# A helical minibinder against a putative anti-sigma F protein

The surface covered by this 63-residue binder comprised three helical stretches and a glycine-rich loop, mixing exposed leucines with a pair of glutamates. It belonged to a predicted anti-sigma F protein (E-sigma F) from Desulfobacteraceae. All structures were models, and all effects on binding were computed from them rather than measured.

Target: MISSTWSATLDSLISMQEHVSSLAVEAGATAKQSLSISLIVEEIAVNIINYAYDTEESQTITIEFDKDSDHIYISFIDTGYAFDPLSAEEPDTTKDLNDRQIGGLGLFLVKQMADDIKYNRCDNKNILTVTLNLTN

Starting binder: MAMELTEEQKKELREVKKKSIEEKAEILFEMVENGELSPGQFVRAVRLVFGDDRPEDVAEVLQ

Computed backbone of the complex, before any changes:
Amino acid sequence: MISSTWSATLDSLISMQEHVSSLAVEAGATAKQSLSISLIVEEIAVNIINYAYDTEESQTITIEFDKDSDHIYISFIDTGYAFDPLSAEEPDTTKDLNDRQIGGLGLFLVKQMADDIKYNRCDNKNILTVTLNLTN
Amino acid sequence: MAMELTEEQKKELREVKKKSIEEKAEILFEMVENGELSPGQFVRAVRLVFGDDRPEDVAEVLQ
């Protein structure tokens, strides 16, 4: 397991994506999976930045990366307000698609691209774990 | 900083937006493979290129 922490800001997003995608490729992820991971990281990190914190001062996102022979596990950890993105309704794609930035298209893509996604709240932390099955 | 698309990339991607949904996915993957887009820029490109497509169809072609 590899654990890394960033400031919960948009400026950290590139570093988060490059870090996780690189680890995924080393673990055996395909090029397509690596790009899926970049999408997943952005959608989840932006969600945390926008919803988990009322104040923007000195908040962090921790990403834990783990693997076995058949799976990649990516956990996104924040210390913000309790928020389960999985409790959101299905996206209403019949209207206002361009106006829905969070809880809409992005989260729907994460749910479709991940093989499993689970939320847990403990110790004043939100923990969102994404599982991707390795194809090889 | 931000993984903003350059104006040149946006211009190219607006042409890609006119393609079929399968062609869009193939071109974007190729652009990343060739170094024309970074992985982070790929995410911006997906939003630009697939803005008019159904989310279900987008997920299918990106898998």
């Amino acid at each position: 397991m590899i654990s890394s922490t960033w400031s919960a800001t948009l400026d950290s997003l590139i570093s988060m994506q490059e870090h996780v995608s690189s680890l995924a490729v080393e673990a055996g992820a395909t090029a397509k999976q690596s790009l899926s991971i970049s999408l997943i990281v952005e959608e989840i990190a932006v969600n945390i930045i926008n919803y988990a914190y009322d104040t923007e001062e000195s908040q962090t996102i921790t990403i834990e990366f783990d693997k076995d022979s058949d799976h990649i596990y990516i956990s996104f950890i924040d210390t913000g307000y309790a928020f389960d993105p999985l409790s959101a309704e299905e996206p209403d794609t019949t209207k206002d698609l361009n106006d829905r930035q969070i809880g809409g298209l992005g989260l729907f893509l994460v749910k479709q691209m991940a093989d499993d996604i689970k939320y847990n709240r403990c110790d004043n932390k939100n923990i969102l774990t994404v599982t991707l099955n390795l194809t090889n | 900083m931000a993984m903003e698309l350059t104006e040149e990339q946006k211009k190219e991607l607006r042409e890609v937006k006119k393609k079929s949904i399968e062609e869009k996915a193939e071109i974007l993957f190729e652009m990343v493979e060739n170094g024309e887009l970074s992985p982070g820029q790929f995410v911006r490109a997906v939003r630009l290129v697939f803005g008019d497509d159904r989310p279900e169809d987008v997920a299918e072609v990106l898998q």

The binder's helix 3 lay across target Leu35, Leu39, Glu42 and Glu43, with helix 2 beside target Lys32 and Leu35. Helix 4 covered target Leu105 to Gln112, and the N-terminal loop reached target Ile14. Each mutant was made from the incumbent, the best design so far. Mutations always refer to the binder.

## The rim of the interface

The first mutant combined p.Met3Asn and p.Glu56Lys. Met3 had rested on target Leu13, Ile14 and Gln17, and Glu56 on target Phe108. The pair was expected to leave the complex about as stable as before, so the starting design stayed. Asn3 lost Leu13 but hydrogen-bonded to Gln17, perhaps an even trade, while Lys56 kept Phe108.

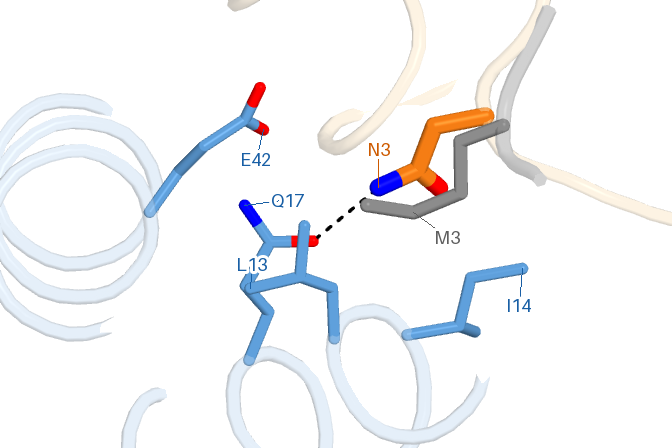
Mutation p.Met3Asn near target Leu13, Ile14 and Gln17, with the old side chain gray, the new orange and target residues blue. Only one of the repeated predictions is pictured each time, with dashes for its possible hydrogen bonds; the discussion ignores those that don't recur across predictions.

Next, p.Met3Glu replaced the same methionine, and p.Lys11Ala a lysine without lasting target contact. The predicted binding verdict was steady, and the incumbent remained. Glu3 only grazed target Ile14, Ala11 stayed clear, and binder Arg47 gained target Ile102. Methionine's packing seemed dispensable.

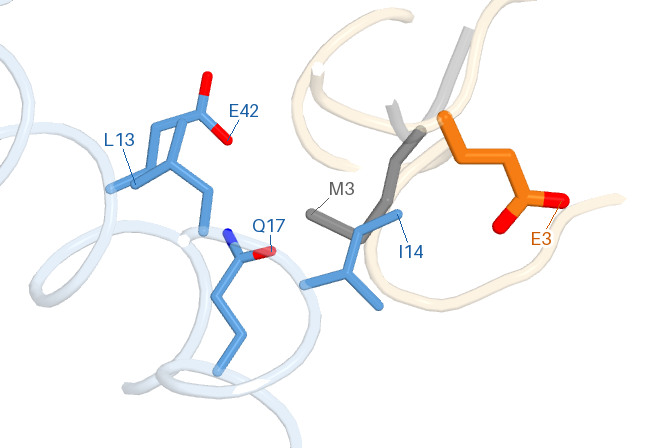
Mutation p.Met3Glu near target Leu13, Ile14 and Gln17.

Then came p.Pro39Arg, p.Glu56Arg and p.Leu62Tyr. Pro39 had brushed target Leu35 and Ser38, Glu56 had met Phe108, and Leu62 had skimmed Leu39 and Met113. Once these were made, the modelled interaction was undermined. The mutant could not be placed reliably, leaving no contacts to explain why.

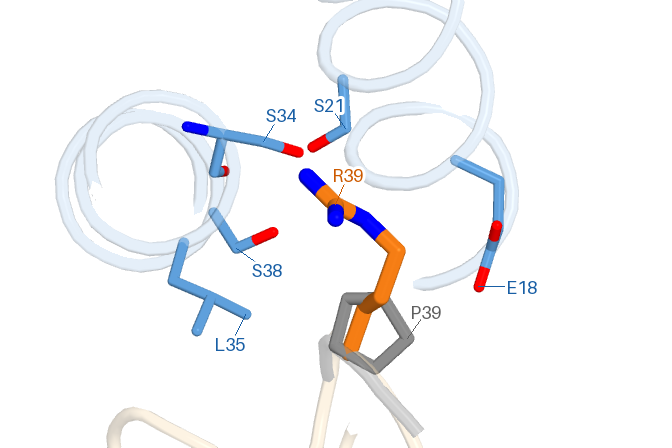
Mutation p.Pro39Arg, overlaid on the earlier pose, near target Leu35 and Ser38.

Mutations p.Met3Tyr, p.Phe29Leu and p.Ala59Pro altered the residues lying against target Leu13/Ile14/Gln17, Lys32/Leu35 and Gln112, respectively. They were expected to weaken the complex. Again the binding mode was uncertain. Proline lacks a backbone NH and may have distorted helix 4, although it was not tested alone.

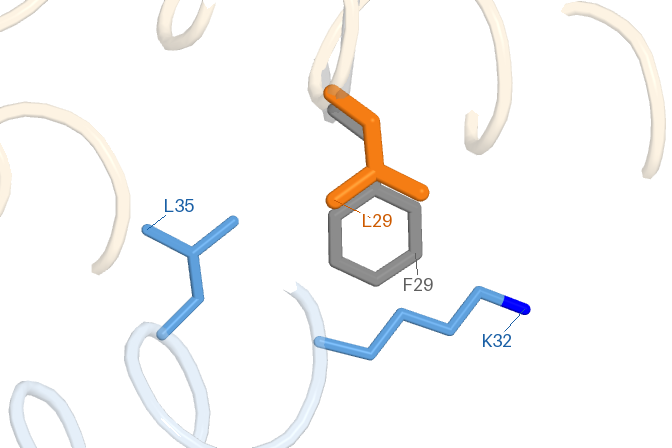
Mutation p.Phe29Leu, overlaid on the earlier pose, near target Lys32 and Leu35.

## Helix 3 and its neighbors

Binder Phe42 had covered target Leu35 and Leu39, and Arg47 had formed a salt bridge with target Glu43. For p.Phe42Trp with p.Arg47His, the predicted verdict was greatly improved, and this mutant became the incumbent. Trp42 lay on Leu35, and His47 hydrogen-bonded to Glu43. The broader indole may have buried more hydrophobic surface, but the contacts alone did not explain so large a gain.

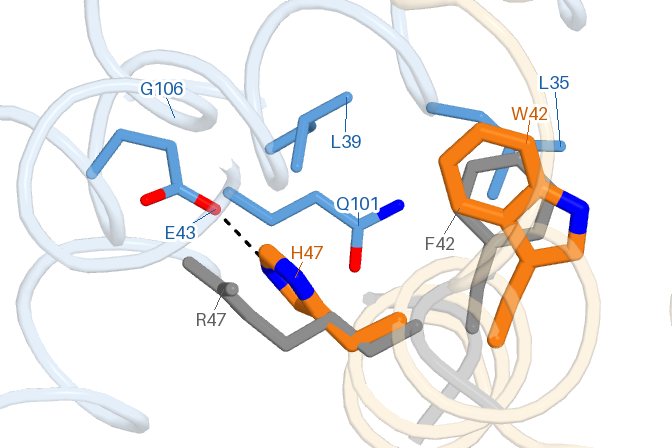
Mutations p.Arg47His and p.Phe42Trp near target Leu35, Leu39 and Glu43.

The reversion p.His47Arg replaced that hydrogen-bonding histidine, while p.Arg54Asp changed a loop residue with no stable target contact. With both made, the modelled interaction was essentially preserved, and the incumbent stayed. Arg47 formed salt bridges with target Glu42 and Glu43 and touched Gly103, and binder Trp42 added target Leu39. This hinted that tryptophan mattered more to the earlier gain, though the change at 54 clouded the comparison.

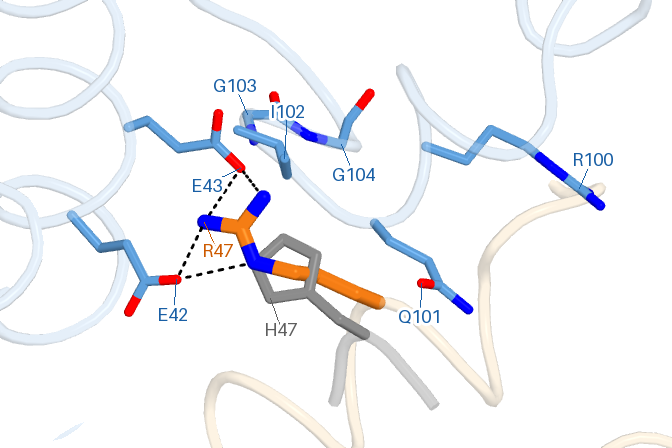
Mutation p.His47Arg near target Glu42, Glu43 and Gly103.

Mutations p.Val43Leu and p.Val58Ile enlarged two valines, the first seated on target Ser38, Leu39 and Glu42, the second on target Leu109. They were expected to weaken the complex. Leu43 lost Glu42, Ile58 kept Leu109, and target Leu105 exchanged binder Pro55 for His47. Leucine may have been too long to let helix 3 sit as before.

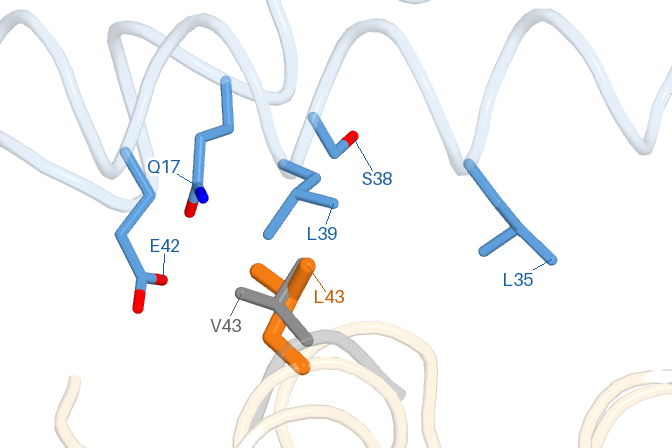
Mutation p.Val43Leu near target Ser38, Leu39 and Glu42.

Binder Ala2 and Gly40 had only grazed target Ile14 and Gln17, respectively. For p.Ala2Pro with p.Gly40Leu, predicted binding improved, and both were carried forward. Pro2 made no persistent contact in this model, whereas Leu40 settled against Ile14 and Gln17, plausibly filling space that glycine had left empty.

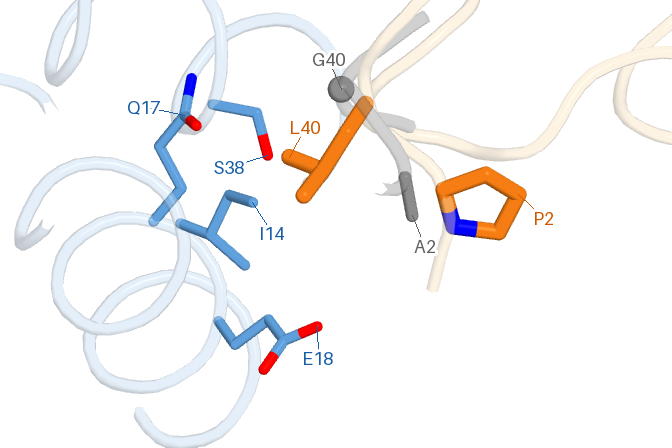
Mutations p.Gly40Leu and p.Ala2Pro near target Ile14 and Gln17.

## The termini and flanking contacts

The next mutant carried p.Met1Leu, p.Glu56Lys and p.Gln63Asn. Met1 had brushed target Glu18, Glu56 had skimmed Thr93 and Phe108, and Gln63 had hydrogen-bonded to the backbone of target Gln112. With these changes, the modelled interaction was undermined. Leu1 still only brushed Glu18, and Lys56 leaned on Gln112. Asn63 lost the hydrogen bond, perhaps because it was a methylene too short.

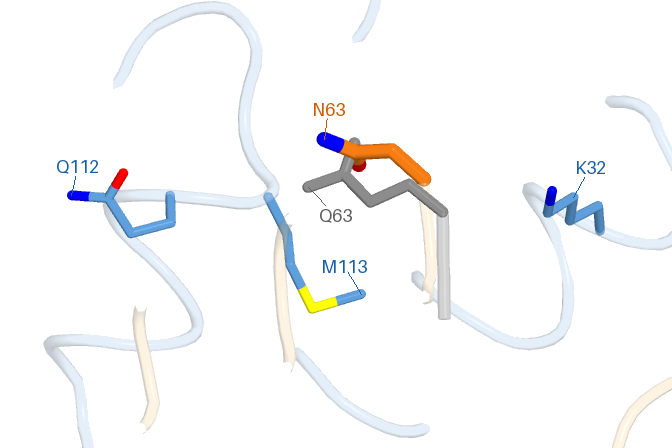
Mutation p.Gln63Asn near target Gln112 and Met113.

Mutations p.Phe29Ala, p.Leu40Arg and p.Pro55Phe replaced residues resting on target Lys32/Leu35, Ile14/Gln17 and Arg100/Leu105/Phe108, respectively. They were expected to weaken the complex severely. Arg40 kept its neighbors and added a salt bridge to target Glu42, Phe55 spread to target Pro91, Thr93 and Gly104, and binder Gln63 made a backbone hydrogen bond to target Lys32. Ala29, however, lost contact, and the new interactions may not have repaid the loss of that ring.

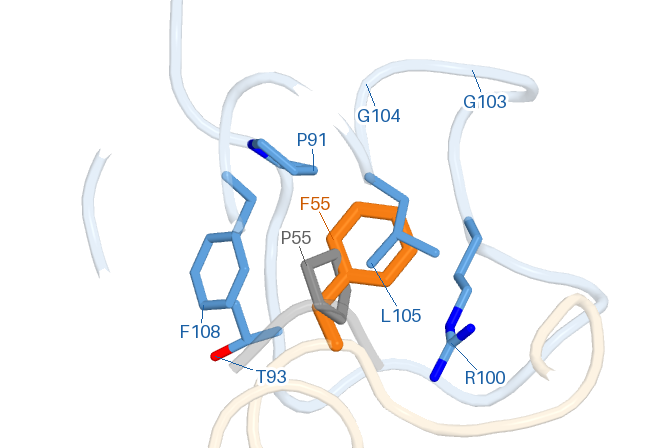
Mutation p.Pro55Phe near target Pro91, Thr93, Leu105 and Phe108.

Then p.Met1Leu, p.Glu4Lys and p.Val58Ile were combined. Met1 had grazed target Glu18, Glu4 had lacked a regular partner, and Val58 had touched target Leu109. The predicted verdict was improved, and all three entered the incumbent. Leu1 made backbone-to-backbone hydrogen bonds with target Leu10 and Asp11, Lys4 stayed free, and Ile58 kept Leu109. Binder Val46 gained target Leu39, and His47 engaged target Gly103, hydrogen-bonding to its backbone. Since Leu1 and Ile58 had each appeared in a poorer mutant, the benefit probably depended on context.

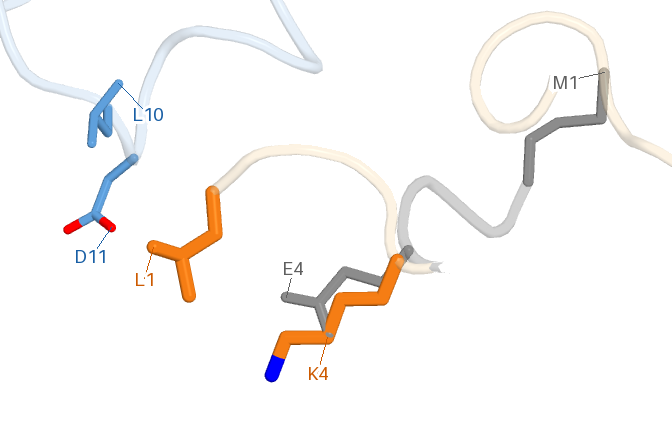
Mutations p.Met1Leu and p.Glu4Lys near target Leu10 and Asp11, with the old binder overlaid on the new pose.

## Along the central helix

Mutation p.Leu40Tyr replaced the leucine against target Ile14 and Gln17, and p.Leu48Lys one without sustained target contact. Once they were made, the modelled interaction was weakened. Tyr40 extended to target Glu18 and Lys48 found no partner, while binder Trp42 lost target Leu39. The larger ring may have nudged the helix out of place.

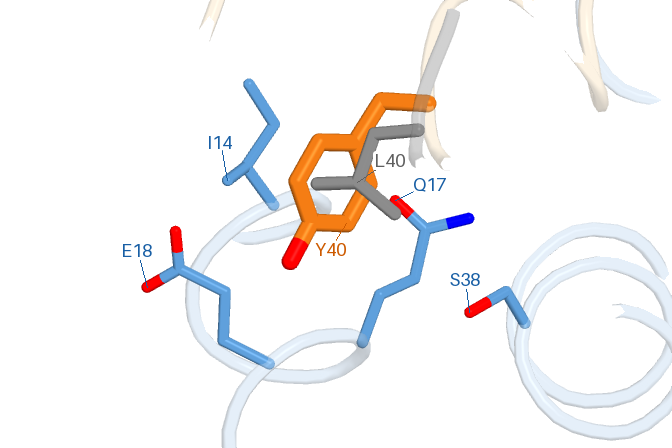
Mutation p.Leu40Tyr near target Ile14, Gln17 and Glu18.

Both p.Phe29Met and p.Pro39Leu altered residues lying on target Leu35, with Phe29 also covering Lys32. The pair was expected to weaken the complex greatly. Met29 kept only Leu35, while Leu39 of the binder added target Ser34. A flexible chain may have been a poor substitute for the ring, or losing proline may have changed the start of helix 3.

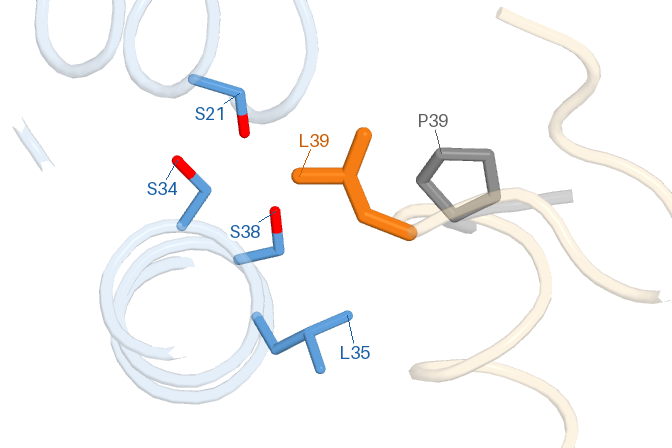
Mutation p.Pro39Leu near target Ser34 and Leu35.

Mutations p.Leu40Gly, p.Trp42Phe and p.His47Arg restored the original helix 3. Leu40 had covered target Ile14 and Gln17, and Trp42 target Leu35 and Leu39. His47 had hydrogen-bonded to target Glu43 and Gly103 while lying along Gly103 to Leu105. Predicted binding worsened sharply, and no dependable pose emerged. Arginine had been tolerated earlier, so the lost bulk at 40 and 42 seemed the likelier cause.

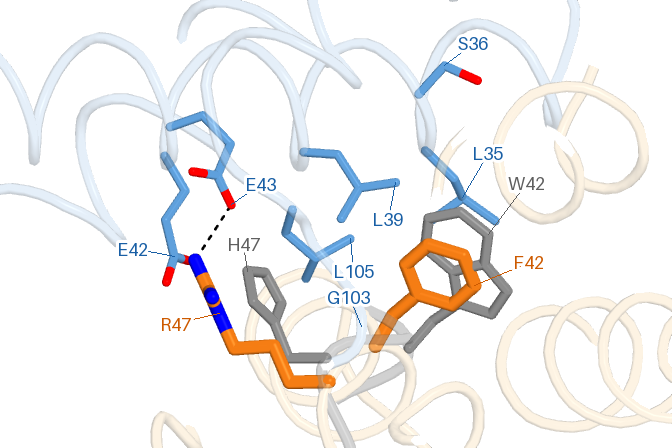
Mutations p.His47Arg and p.Trp42Phe near target Leu35, Leu39, Glu43 and Gly103.

Next came p.Leu40Val, p.Arg44Ile and p.Gly51Gln. Besides Leu40's contacts, these put at stake Arg44's salt bridge to target Glu42, its contact with Ile102, and Gly51's light touch on target Leu105. The modelled interaction was badly undermined. Val40 reached only Ile14, Ile44 and Gln51 had no steady partners, and binder His47 lost its bond to Gly103. Reduced packing and lost charge pairing probably both contributed.

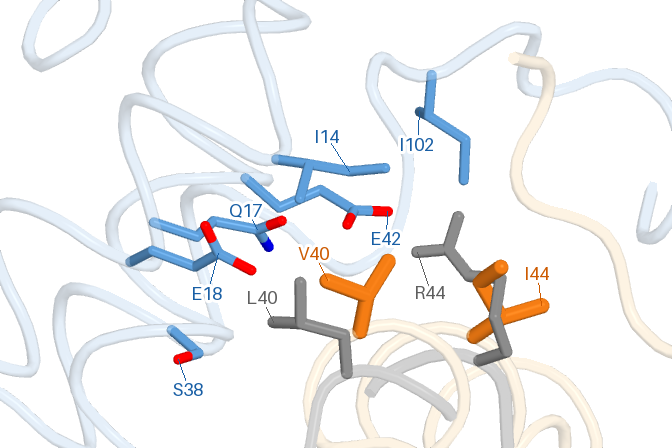
Mutations p.Leu40Val and p.Arg44Ile near target Ile14, Gln17, Glu42 and Ile102.

Mutations p.Val43Gln, p.His47Ala and p.Ala59Leu changed the valine on target Ser38, Leu39 and Glu42, the histidine linking Glu43 to the glycine-rich loop, and the alanine against Gln112 and Met113. They were expected to weaken the complex greatly. No trustworthy pose showed why, although alanine could not have supplied histidine's side-chain hydrogen bonds.

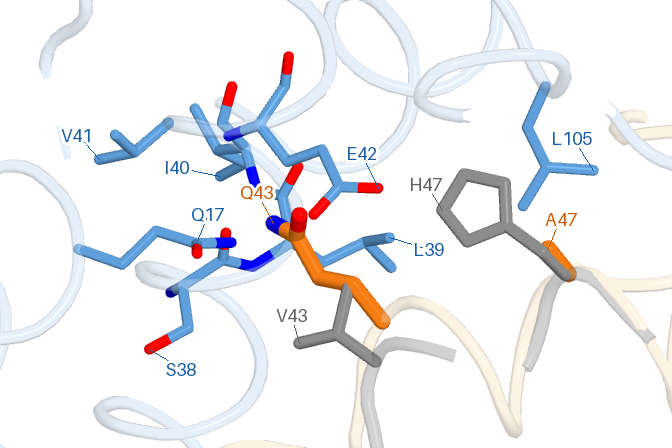
Mutations p.Val43Gln and p.His47Ala, overlaid on the earlier pose, near target Ser38, Leu39, Glu42 and Leu105.

Mutations p.Leu1Met, p.His47Asn and p.Gly51Gln replaced the leucine bonded to target Leu10 and Asp11, that same histidine, and the glycine near target Leu105. The predicted verdict was worse. Met1 merely grazed target Glu18, Gln51 brushed Arg100, and binder Gln63 gained a backbone hydrogen bond to target Lys32. Asn47 bonded to Glu42 instead of Glu43 and left the loop, perhaps too small to span both.

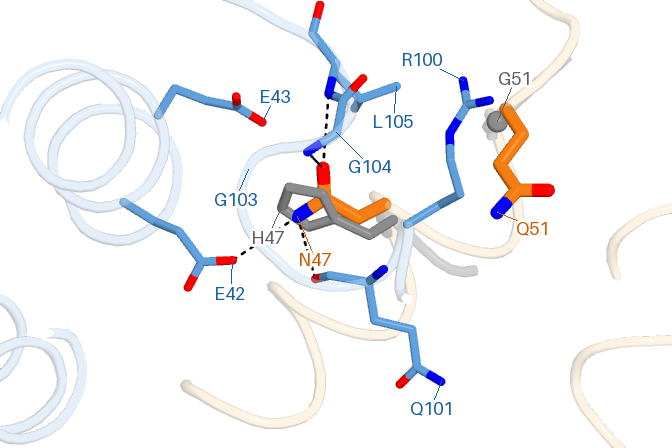
Mutations p.His47Asn and p.Gly51Gln near target Glu42, Glu43, Arg100 and Gly103.

## What the surface asked of a binder

The best design carried p.Met1Leu, p.Ala2Pro, p.Glu4Lys, p.Gly40Leu, p.Phe42Trp, p.Arg47His and p.Val58Ile. Its interface was confidently modelled, and its predicted binding was far better than the starting binder's.

Final binder: LPMKLTEEQKKELREVKKKSIEEKAEILFEMVENGELSPLQWVRAVHLVFGDDRPEDIAEVLQ

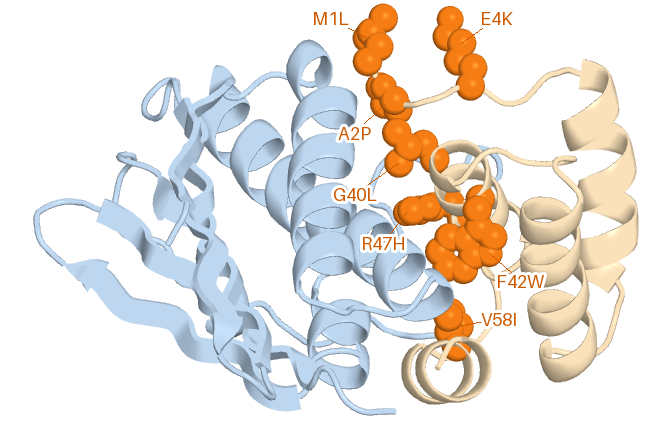
The final complex, with the target pale blue, the binder pale orange and side chains differing from the start as orange spheres.

The predictions favored a hydrophobic center with polar partners beside it. Binder Phe29 and Trp42 supplied aromatic cover for target Leu35, Trp42 and compact Val43 covered target Leu39, and medium-sized Leu40 fitted against target Ile14 and Gln17. The target's Glu42 and Glu43 suited hydrogen-bond donors, namely arginine at binder position 44 and histidine or arginine at 47, both able to reach the glycine-rich loop. At the edges, binder Ile58 and Ala59 met target Leu109 and Gln112, and the N-terminus paired with target backbone.

The predictions argued against removing the ring at 29, the proline at 39 or the charge at 44, against shortening 47, and against replacing Leu40, Val43 or Ala59. Those warnings came from combined mutations, so none was established for a single residue.